Mutating a minibinder against a probable molybdenum cofactor guanylyltransferase

The target is a probable molybdenum cofactor guanylyltransferase from Bacteroidota, possibly just one domain of it.

Target sequence: MISKADITGIVLAGGQSRRMGFNKAEASLNGESMLTRMIEKLSALTPNLLLSTGSSTYPNIHWPQIPDEYINCGPLGGIYSAIKASTTPLNIVVSCDMPLISSSLLLQLVGQAMENDAMITVPVDADNQLQLLCAVYHKNILPLIEKQIKQKSLKLKMMASLASVNKVHINIHHPLYSPHTFTNVNTPGTLKTMRELWQKDR

Starting binder, the first template: REKITKEMQKFFDEFDISDEIRFDFKLIVLFIDTKAGKEAIKEFLKAVKRNMKEQGYSDKEIKKQLKKLKKVLKKLINQ

Backbone model:
């Protein structure tokens, strides 16, 4: 039986938004960087936490920082390298770009992954899209991901189509559902919108 | 812990609380020794409130039950 100690949190902090000249991982949301916010959220779930940093370095962050082994492979490369560095079977992977991800959703994903043998446990949003940058990956997915990288098949959706997947359907009528749960912050305009939503949600 | 779980099960049955929310409670109990589990209690209470509103319970009844639930959940946090 998988326990809470068998879970690693992975924050995807690689890449930088080139629009508007800001590093989205260091962008602030109510006085707290999106990176720091996601670190706090995952560290509240498990003591085992890694940062996937791509080609970046965050000198003031003391959690282990895992660079991409396969460069220029997008988020798939970061996911591969971080899961490879992990010592646990379950790995909850979350992009720091999704500042409105709730603790309840993270617990649901981990709970579903603990009760299922799938390689990926992933939420399906209201548009029927797999949110592969907010999902639990079993470490046994590594051979599949590496094969996809070596074949230069880098799309997350293609990788997922070849894996065993446990889909967690988000009930749009659930009282805590928000259409903004999986919104990515990629621009200063989007960041402003998320700041307003954050204030209303508190 | 066993007494608290039985109390919550009685509540869930009496007010026909959805299976989705009952699963949320199971996860809170499992992770109660973590900060994430404790943080999820606020979201759980919101979900119960909205589920009861959708079923047509009055605001007065909902307030009464949420007050009782908060007391039960406080015992869970302290144990």
């Amino acid at each position: 039986m998988i326990s809470k100690a068998d879970i690693t949190g992975i924050v995807l902090a690689g890449g930088q938004s080139r629009r508007m000249g800001f590093n989205k991982a260091e962008a602030s949301l109510n006085g707290e960087s999106m990176l720091t916010r996601m670190i706090e959220k995952l560290s509240a779930l498990t003591p085992n936490l890694l940062l996937s940093t791509g080609s970046s370095t965050y000198p003031n962050i003391h959690w282990p920082q895992i660079p991409d082994e396969y460069i220029n492979c997008g988020p798939l490369g970061g996911i591969y390298s971080a899961i490879k560095a992990s010592t646990t079977p379950l790995n909850i992977v979350v992009s720091c770009d999704m500042p409105l991800i709730s603790s309840s959703l993270l617990l649901q994903l981990v709970g579903q992954a603990m009760e299922n043998d799938a390689m990926i446990t992933v939420p399906v949003d209201a548009d029927n899209q797999l949110q592969l940058l907010c999902a639990v990956y079993h470490k046994n997915i590594l051979p599949l991901i590496e094969k996809q990288i070596k074949q230069k098949s880098l799309k997350l959706k293609m990788m997922a189509s070849l894996a065993s997947v446990n889909k967690v359907h988000i009930n749009i009528h659930h009282p805590l559902y928000s259409p903004h749960t999986f919104t990515n912050v990629n621009t200063p305009g989007t960041l402003k919108t998320m700041r307003e939503l954050w204030q209303k949600d508190r | 812990r066993e007494k608290i779980t039985k109390e919550m099960q009685k509540f869930f049955d009496e007010f026909d609380i959805s299976d989705e929310i009952r699963f949320d409670f199971k996860l809170i109990v499992l992770f109660i020794d973590t900060k994430a589990g404790k943080e999820a209690i606020k979201e759980f209470l919101k979900a119960v409130k909205r589920n009861m509103k959708e079923q047509g319970y009055s605001d007065k009844e909902i307030k009464k039950q949420l007050k009782k639930l908060k007391k039960v959940l406080k015992k869970l946090i302290n144990q």

All structures and binding changes described here are computed predictions, not experimental observations.

1. Problem: Binder Ala36 rests against target Ala44 and Leu45, with a backbone hydrogen bond to Ala44, while binder Ala40 grazes target Leu107. What does p.Ala36Gly/p.Ala40Ser do? Solution: Predicted binding is weaker, and the binder cannot be placed reliably. Glycine removes a methyl group and favors helices less, while serine adds polarity near a leucine, so either could be responsible. The template stays.

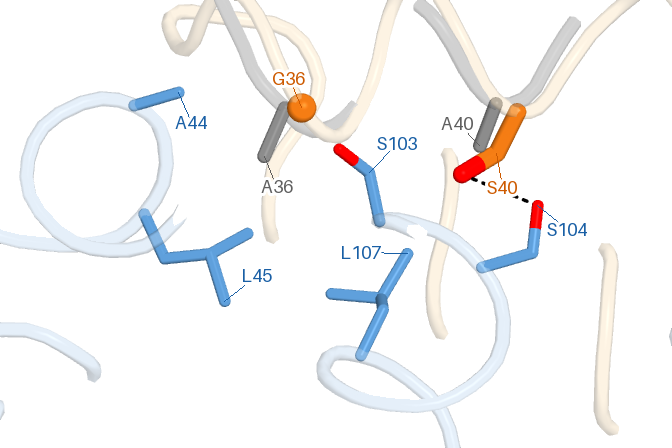
Mutations p.Ala36Gly/p.Ala40Ser near target Ala44, Leu45 and Leu107, with old side chains gray, new ones orange and target residues blue. In every panel, a dashed line is a polar contact in that particular model; a bond that most other predictions lack is treated as absent in the text.

2. Problem: Binder Glu43 touches target Ser104 and Leu176 and hydrogen-bonds to the Ser104 backbone. How does p.Glu43Asp fare? Solution: The modelled interface improves greatly, making this the new template. Asp43 leaves Leu176 but still touches and hydrogen-bonds to Ser104. Binder Phe23 gains target Gly111 and Glu115, and binder Asp24 bonds to target His174, though some other contacts lapse. With charge unchanged, the shorter side chain may let the helices settle more closely.

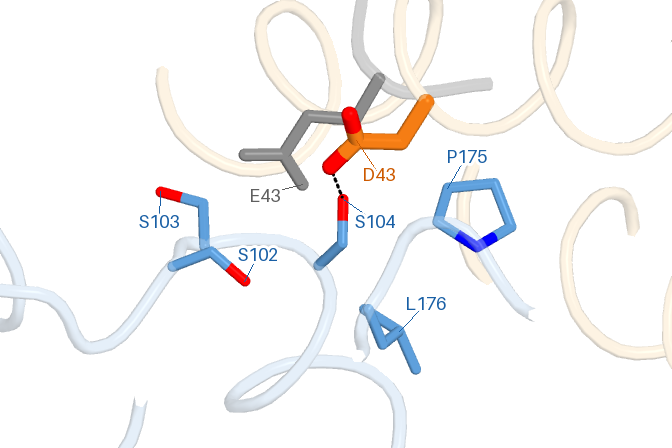
Mutation p.Glu43Asp beside target Ser104 and Leu176.

3. Problem: Binder Gly37 lies at the fringe of target Leu107, and binder Glu39 hydrogen-bonds to target Ser103. What follows from p.Gly37Pro/p.Glu39Asp? Solution: Predicted binding is much weaker, with no dependable binding arrangement. Proline might distort the binder's third helix, or aspartate might fall short of Ser103. Neither is kept.

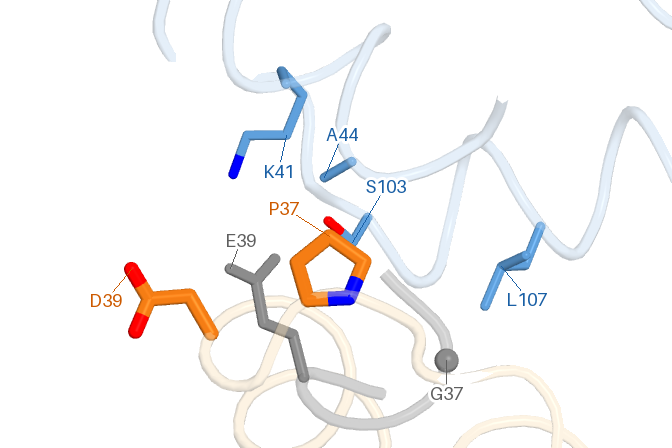
Mutations p.Gly37Pro/p.Glu39Asp, overlaid on the earlier design's pose, near target Ser103 and Leu107.

4. Problem: The methyl group of binder Ala36 meets target Ala44 and Leu45. What happens with the aromatic ring of p.Ala36Tyr? Solution: The modelled interface deteriorates sharply and the binder's position becomes uncertain, so alanine remains. Where two backbones come close enough to hydrogen-bond, there is probably little room for a ring.

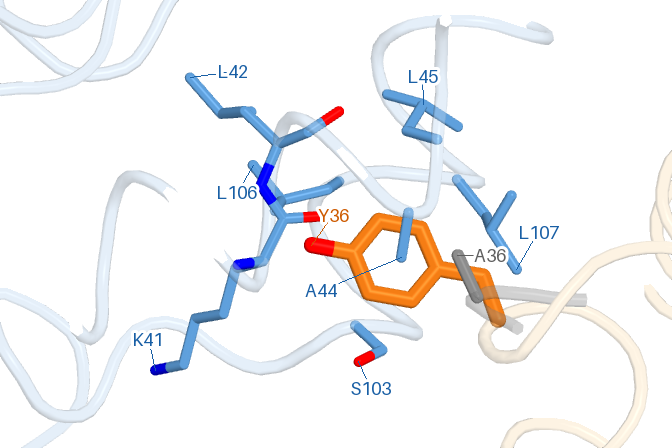
Mutation p.Ala36Tyr among target Lys41, Ala44, Leu45 and Leu107.

5. Problem: How does the long, flexible side chain of p.Ala36Arg behave at the same contact with target Ala44 and Leu45? Solution: Much weaker binding is predicted, again without a trustworthy placement. Flexibility apparently cannot offset bulk, and a charge may be unwelcome beside these nonpolar residues. The template is unchanged.

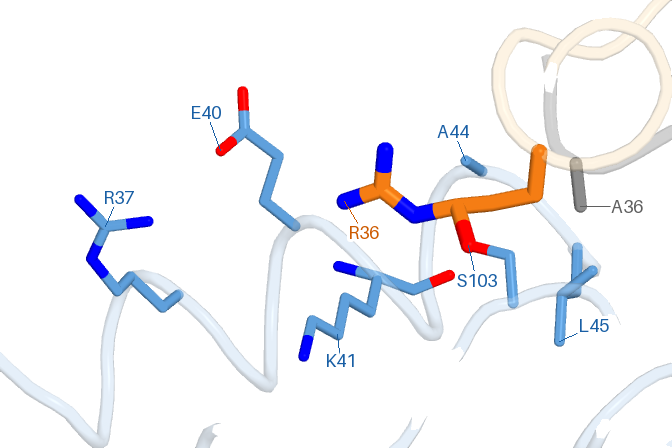
Mutation p.Ala36Arg near target Glu40, Lys41, Ala44 and Leu45.

6. Problem: Binder Ala36 adjoins target Ala44 and Leu45, and binder Asp43 hydrogen-bonds to target Ser104. What is the effect of p.Ala36Asn/p.Asp43Tyr? Solution: The modelled interface deteriorates severely, leaving the docking unresolved, and the pair is dropped. Both mutations enlarge positions that seem to prefer short side chains, and their shares cannot be separated.

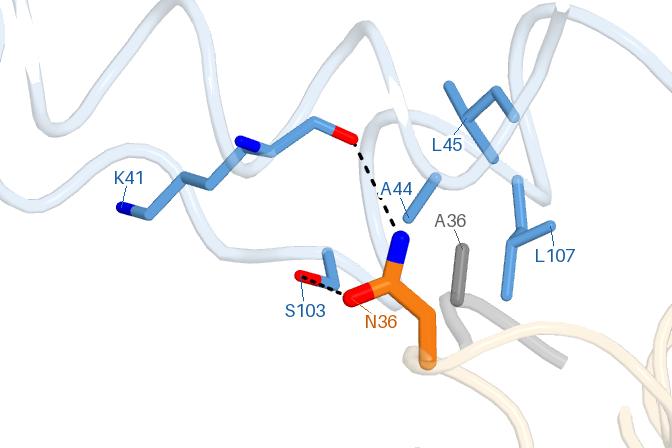
Mutation p.Ala36Asn near target Ala44, Leu45 and Ser103.

7. Problem: Binder Phe23 lies against target Gly111, Gln112 and Glu115, and binder Leu27 against Gly111. What comes of p.Phe23Tyr/p.Leu27Tyr? Solution: Predicted binding is stronger, and this variant becomes the template. Tyr27 spreads across target Leu107, Gln108, Gly111, Gln112 and Glu115, hydrogen-bonding to the last, while Tyr23 only skims Gln108 and Gln112. Binder Glu20 and Ile21 reach target Pro175, but the bond from binder Asp24 to target His174 disappears. Hydroxyl-bearing rings may suit this partly polar helix, although this round cannot tell which one helps.

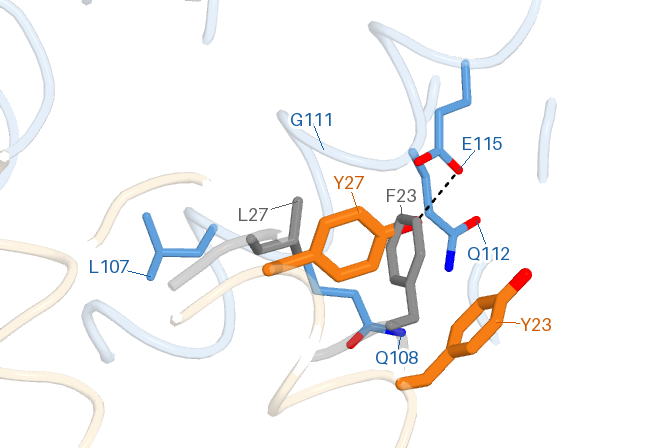
Mutations p.Phe23Tyr/p.Leu27Tyr along target Gln108, Gly111, Gln112 and Glu115.

8. Problem: Binder Asp24 only brushes target Gln108, Pro175 and Leu176, and binder Glu54 makes no consistent contact. What does p.Asp24Tyr/p.Glu54Lys bring? Solution: The modelled interface deteriorates, so the template stands. Tyr24 touches target Ser104 and Leu176 and hydrogen-bonds to Ser104, while Lys54 just reaches target His173. Binder Ala40 loses Ser104. The ring may crowd that serine, or the charge reversal may be costly.

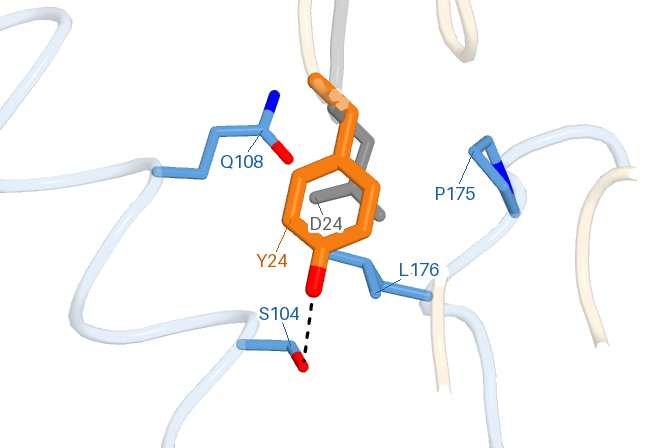
Mutation p.Asp24Tyr between target Ser104, Gln108 and Leu176.

9. Problem: Binder Ala47 sits against target Pro175. How does p.Ala47Asp compare? Solution: Predicted binding is weaker, and alanine is retained. Asp47 touches the same proline without gaining a hydrogen bond. A carboxylate probably pays for shedding water against this nonpolar ring and receives little in return.

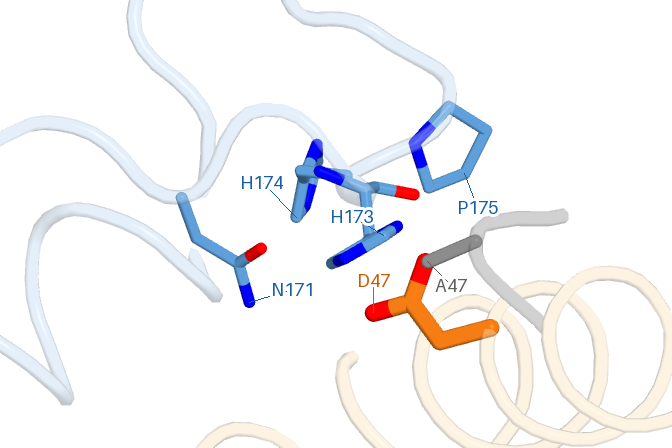
Mutation p.Ala47Asp next to target His174 and Pro175.

10. Problem: Binder Lys35 touches target Ala44, and their backbones share a hydrogen bond. What does reversing the charge with p.Lys35Glu do? Solution: Predicted binding is essentially unchanged, and the template keeps lysine. Glu35 preserves both interactions, suggesting that this position contributes mainly through its backbone.

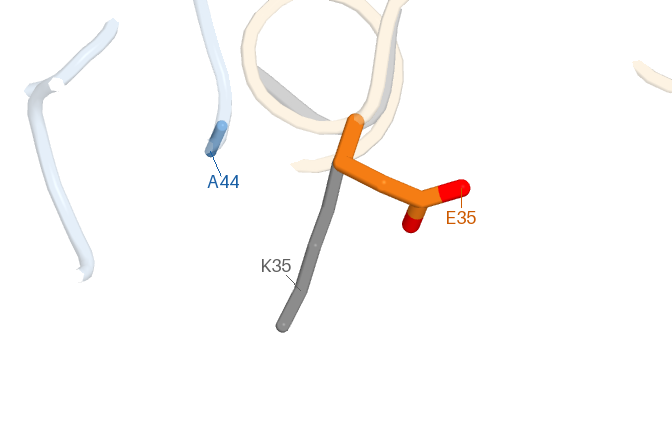
Mutation p.Lys35Glu beside target Ala44.

11. Problem: Binder Phe31 nestles among target Lys4, Ile7, Leu45, Leu107, Val110 and Met114, while binder Lys46 grazes target Asp201. What results from p.Phe31Met/p.Lys46Arg? Solution: The modelled interface deteriorates, and neither mutation is adopted. Met31 retains only Leu107 and Val110, and Arg46 meets target Leu176. Hydrogen bonds shift elsewhere, with binder Glu39 losing target Ser103. Slender methionine probably underfills the hydrophobic pocket, though the arginine may contribute too.

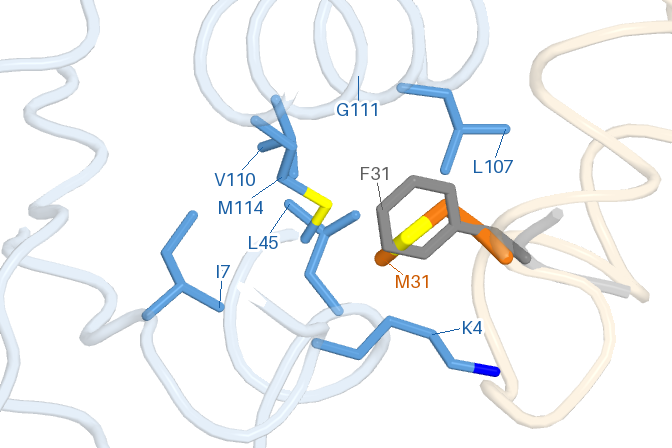
Mutation p.Phe31Met among target Ile7, Leu45, Leu107, Val110 and Met114.

12. Problem: Binder Leu30 forms a backbone hydrogen bond with target Lys4, and binder Ala36 abuts target Ala44 and Leu45. How does p.Leu30Glu/p.Ala36Val turn out? Solution: Predicted binding is far weaker, with no credible docked structure, so the template holds. Even valine's branch may be too large at position 36, but the new charge at 30 could also be responsible.

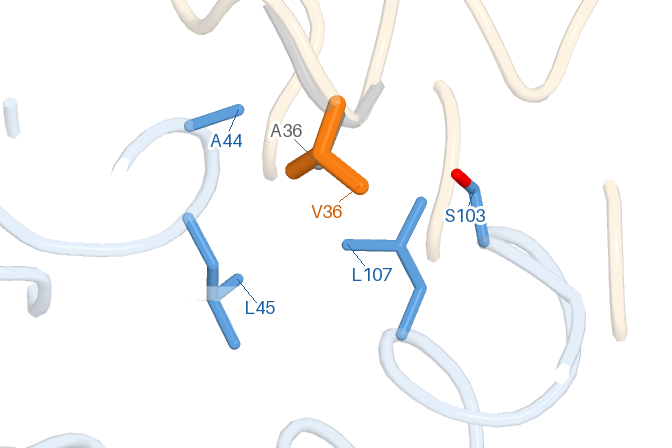
Mutation p.Ala36Val facing target Ala44, Leu45 and Leu107.

13. Problem: Binder Ala36 still contacts target Ala44 and Leu45, and binder Glu54 has no regular partner. What does p.Ala36Tyr/p.Glu54Asn do in this template? Solution: The modelled interface deteriorates drastically, the placement is unreliable, and both are discarded. Tyr36 alone does the same in round 4, so crowding there is a likely sufficient explanation.

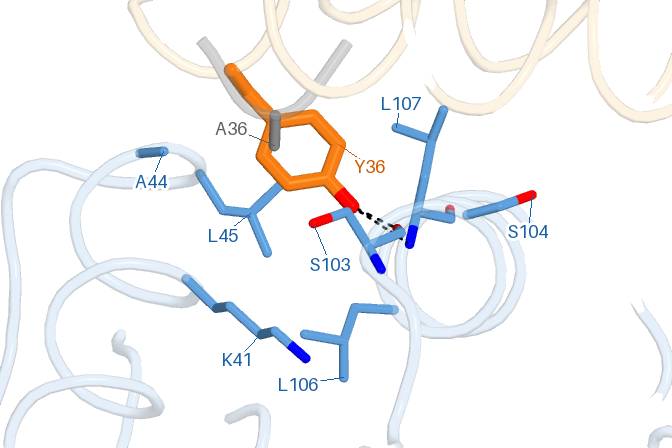
Mutation p.Ala36Tyr amid target Ala44, Leu45, Ser103 and Leu107.

14. Problem: Binder Tyr27 covers the target helix from Leu107 to Glu115 and hydrogen-bonds to Glu115. What happens when p.Tyr27Leu restores the starting residue? Solution: Stronger binding is predicted, giving a new template. Leu27 touches just target Leu107 and Gln108. Binder Glu20 and Asp24 hydrogen-bond to target Asn171 and His174 respectively, as binder Glu20 and Ile21 release target Pro175. Leucine may allow a better overall seating despite its smaller footprint. This template differs from that of round 2 only by Tyr23, which therefore earns the credit for round 7.

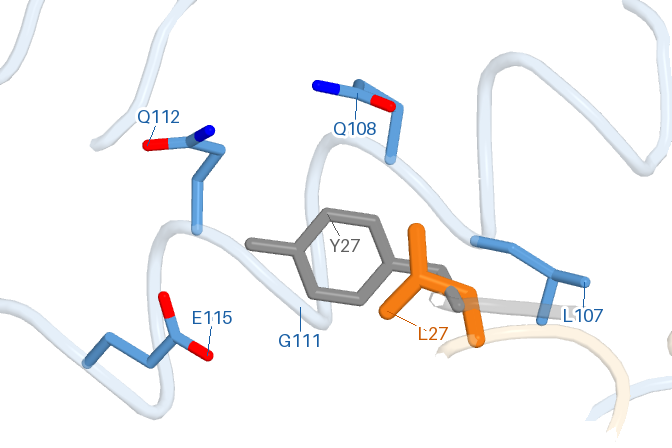
Mutation p.Tyr27Leu opposite target Leu107, Gln108 and Glu115.

15. Problem: Binder Thr5 has no persistent target contact, and binder Leu30 now lightly touches target Lys4 and Met114. What is the outcome of p.Thr5Val/p.Leu30Glu? Solution: Predicted binding is much weaker, and the template stays. Val5 remains off the interface, while Glu30 makes a backbone hydrogen bond to Lys4. The contacts do not explain so large a drop. A charge near Met114 is one suspect, though Val5 could affect the binder's fold.

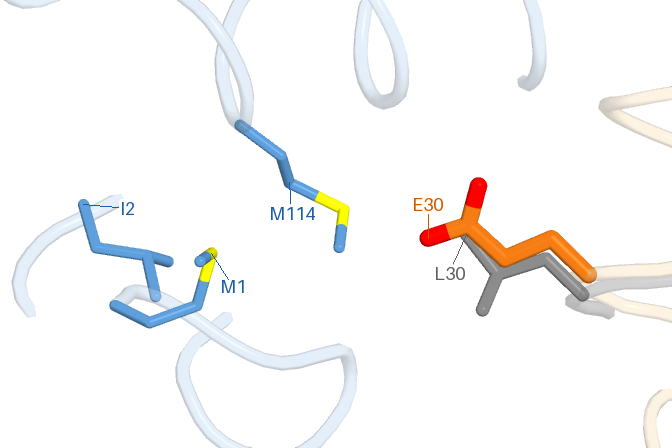
Mutation p.Leu30Glu near target Met1, Ile2 and Met114.

16. Problem: Binder Glu20 hydrogen-bonds to target Asn171 and touches His174, to which binder Asp24 is hydrogen-bonded. What does p.Glu20Asn/p.Asp24Phe do? Solution: The modelled interface improves, and both mutations are carried forward. Asn20 and binder Ile21 lie against target Pro175, Phe24 meets target Ser104 and Leu176, and binder Tyr23 gains a hydrogen bond to target Gln112. Nonpolar contact may outweigh the lost hydrogen bonds. However, Tyr24 reaches the same residues in round 8, where predicted binding is weaker, so its hydroxyl, the accompanying mutations or the different template may decide the result.

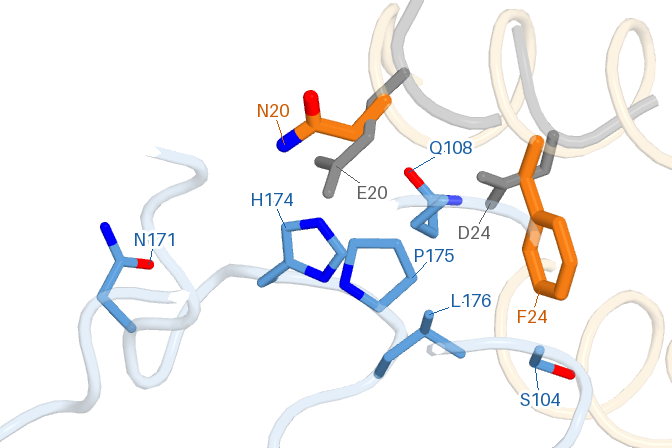
Mutations p.Glu20Asn/p.Asp24Phe near target Ser104, His174, Pro175 and Leu176.

The best design overall carries p.Glu20Asn/p.Phe23Tyr/p.Asp24Phe/p.Glu43Asp. Its predicted binding is much stronger than the starting binder's, and its interface is modelled with confidence.

Final sequence: REKITKEMQKFFDEFDISDNIRYFFKLIVLFIDTKAGKEAIKDFLKAVKRNMKEQGYSDKEIKKQLKKLKKVLKKLINQ

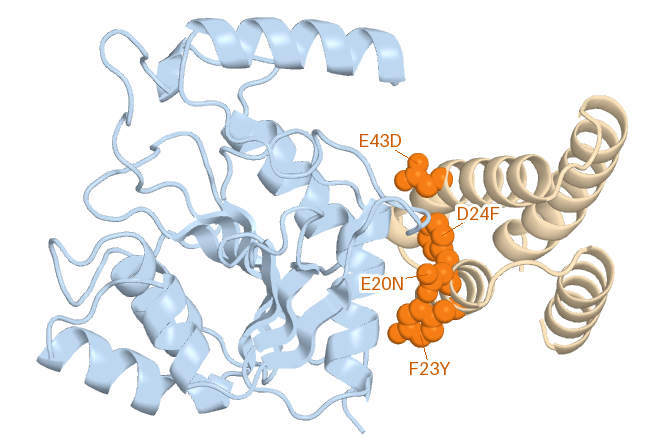
The whole final complex, with the target pale blue, the binder pale orange and side chains that differ from the start as orange spheres.

The predictions favor a binder that grips this target with its second and third helices. They favor a large hydrophobic ring at binder position 31, filling the pocket around target Leu45, Leu107, Val110 and Met114. Alanine suits position 36, where the backbone approaches target Ala44, and a short aspartate at 43 suits target Ser104. Against the target helix bearing Gln108 and Gln112, tyrosine is preferred at 23 and leucine at 27. Asn20 and Phe24 are favored as a pair beside target Pro175 and Leu176.

The final model also has salt bridges from binder Lys26 to target Glu115 and binder Asp33 to target Lys4, both untested, and a hydrogen bond from binder Glu39 to target Ser103. Binder position 35 accepts either lysine or glutamate.

The predictions argue most clearly against bulk at binder position 36, tyrosine at 27 and aspartate at 47. Glutamate at 30, methionine at 31 and proline at 37 also look unfavorable, though each appears only alongside another mutation. Here, fit appears to matter more than how much of the target a side chain touches.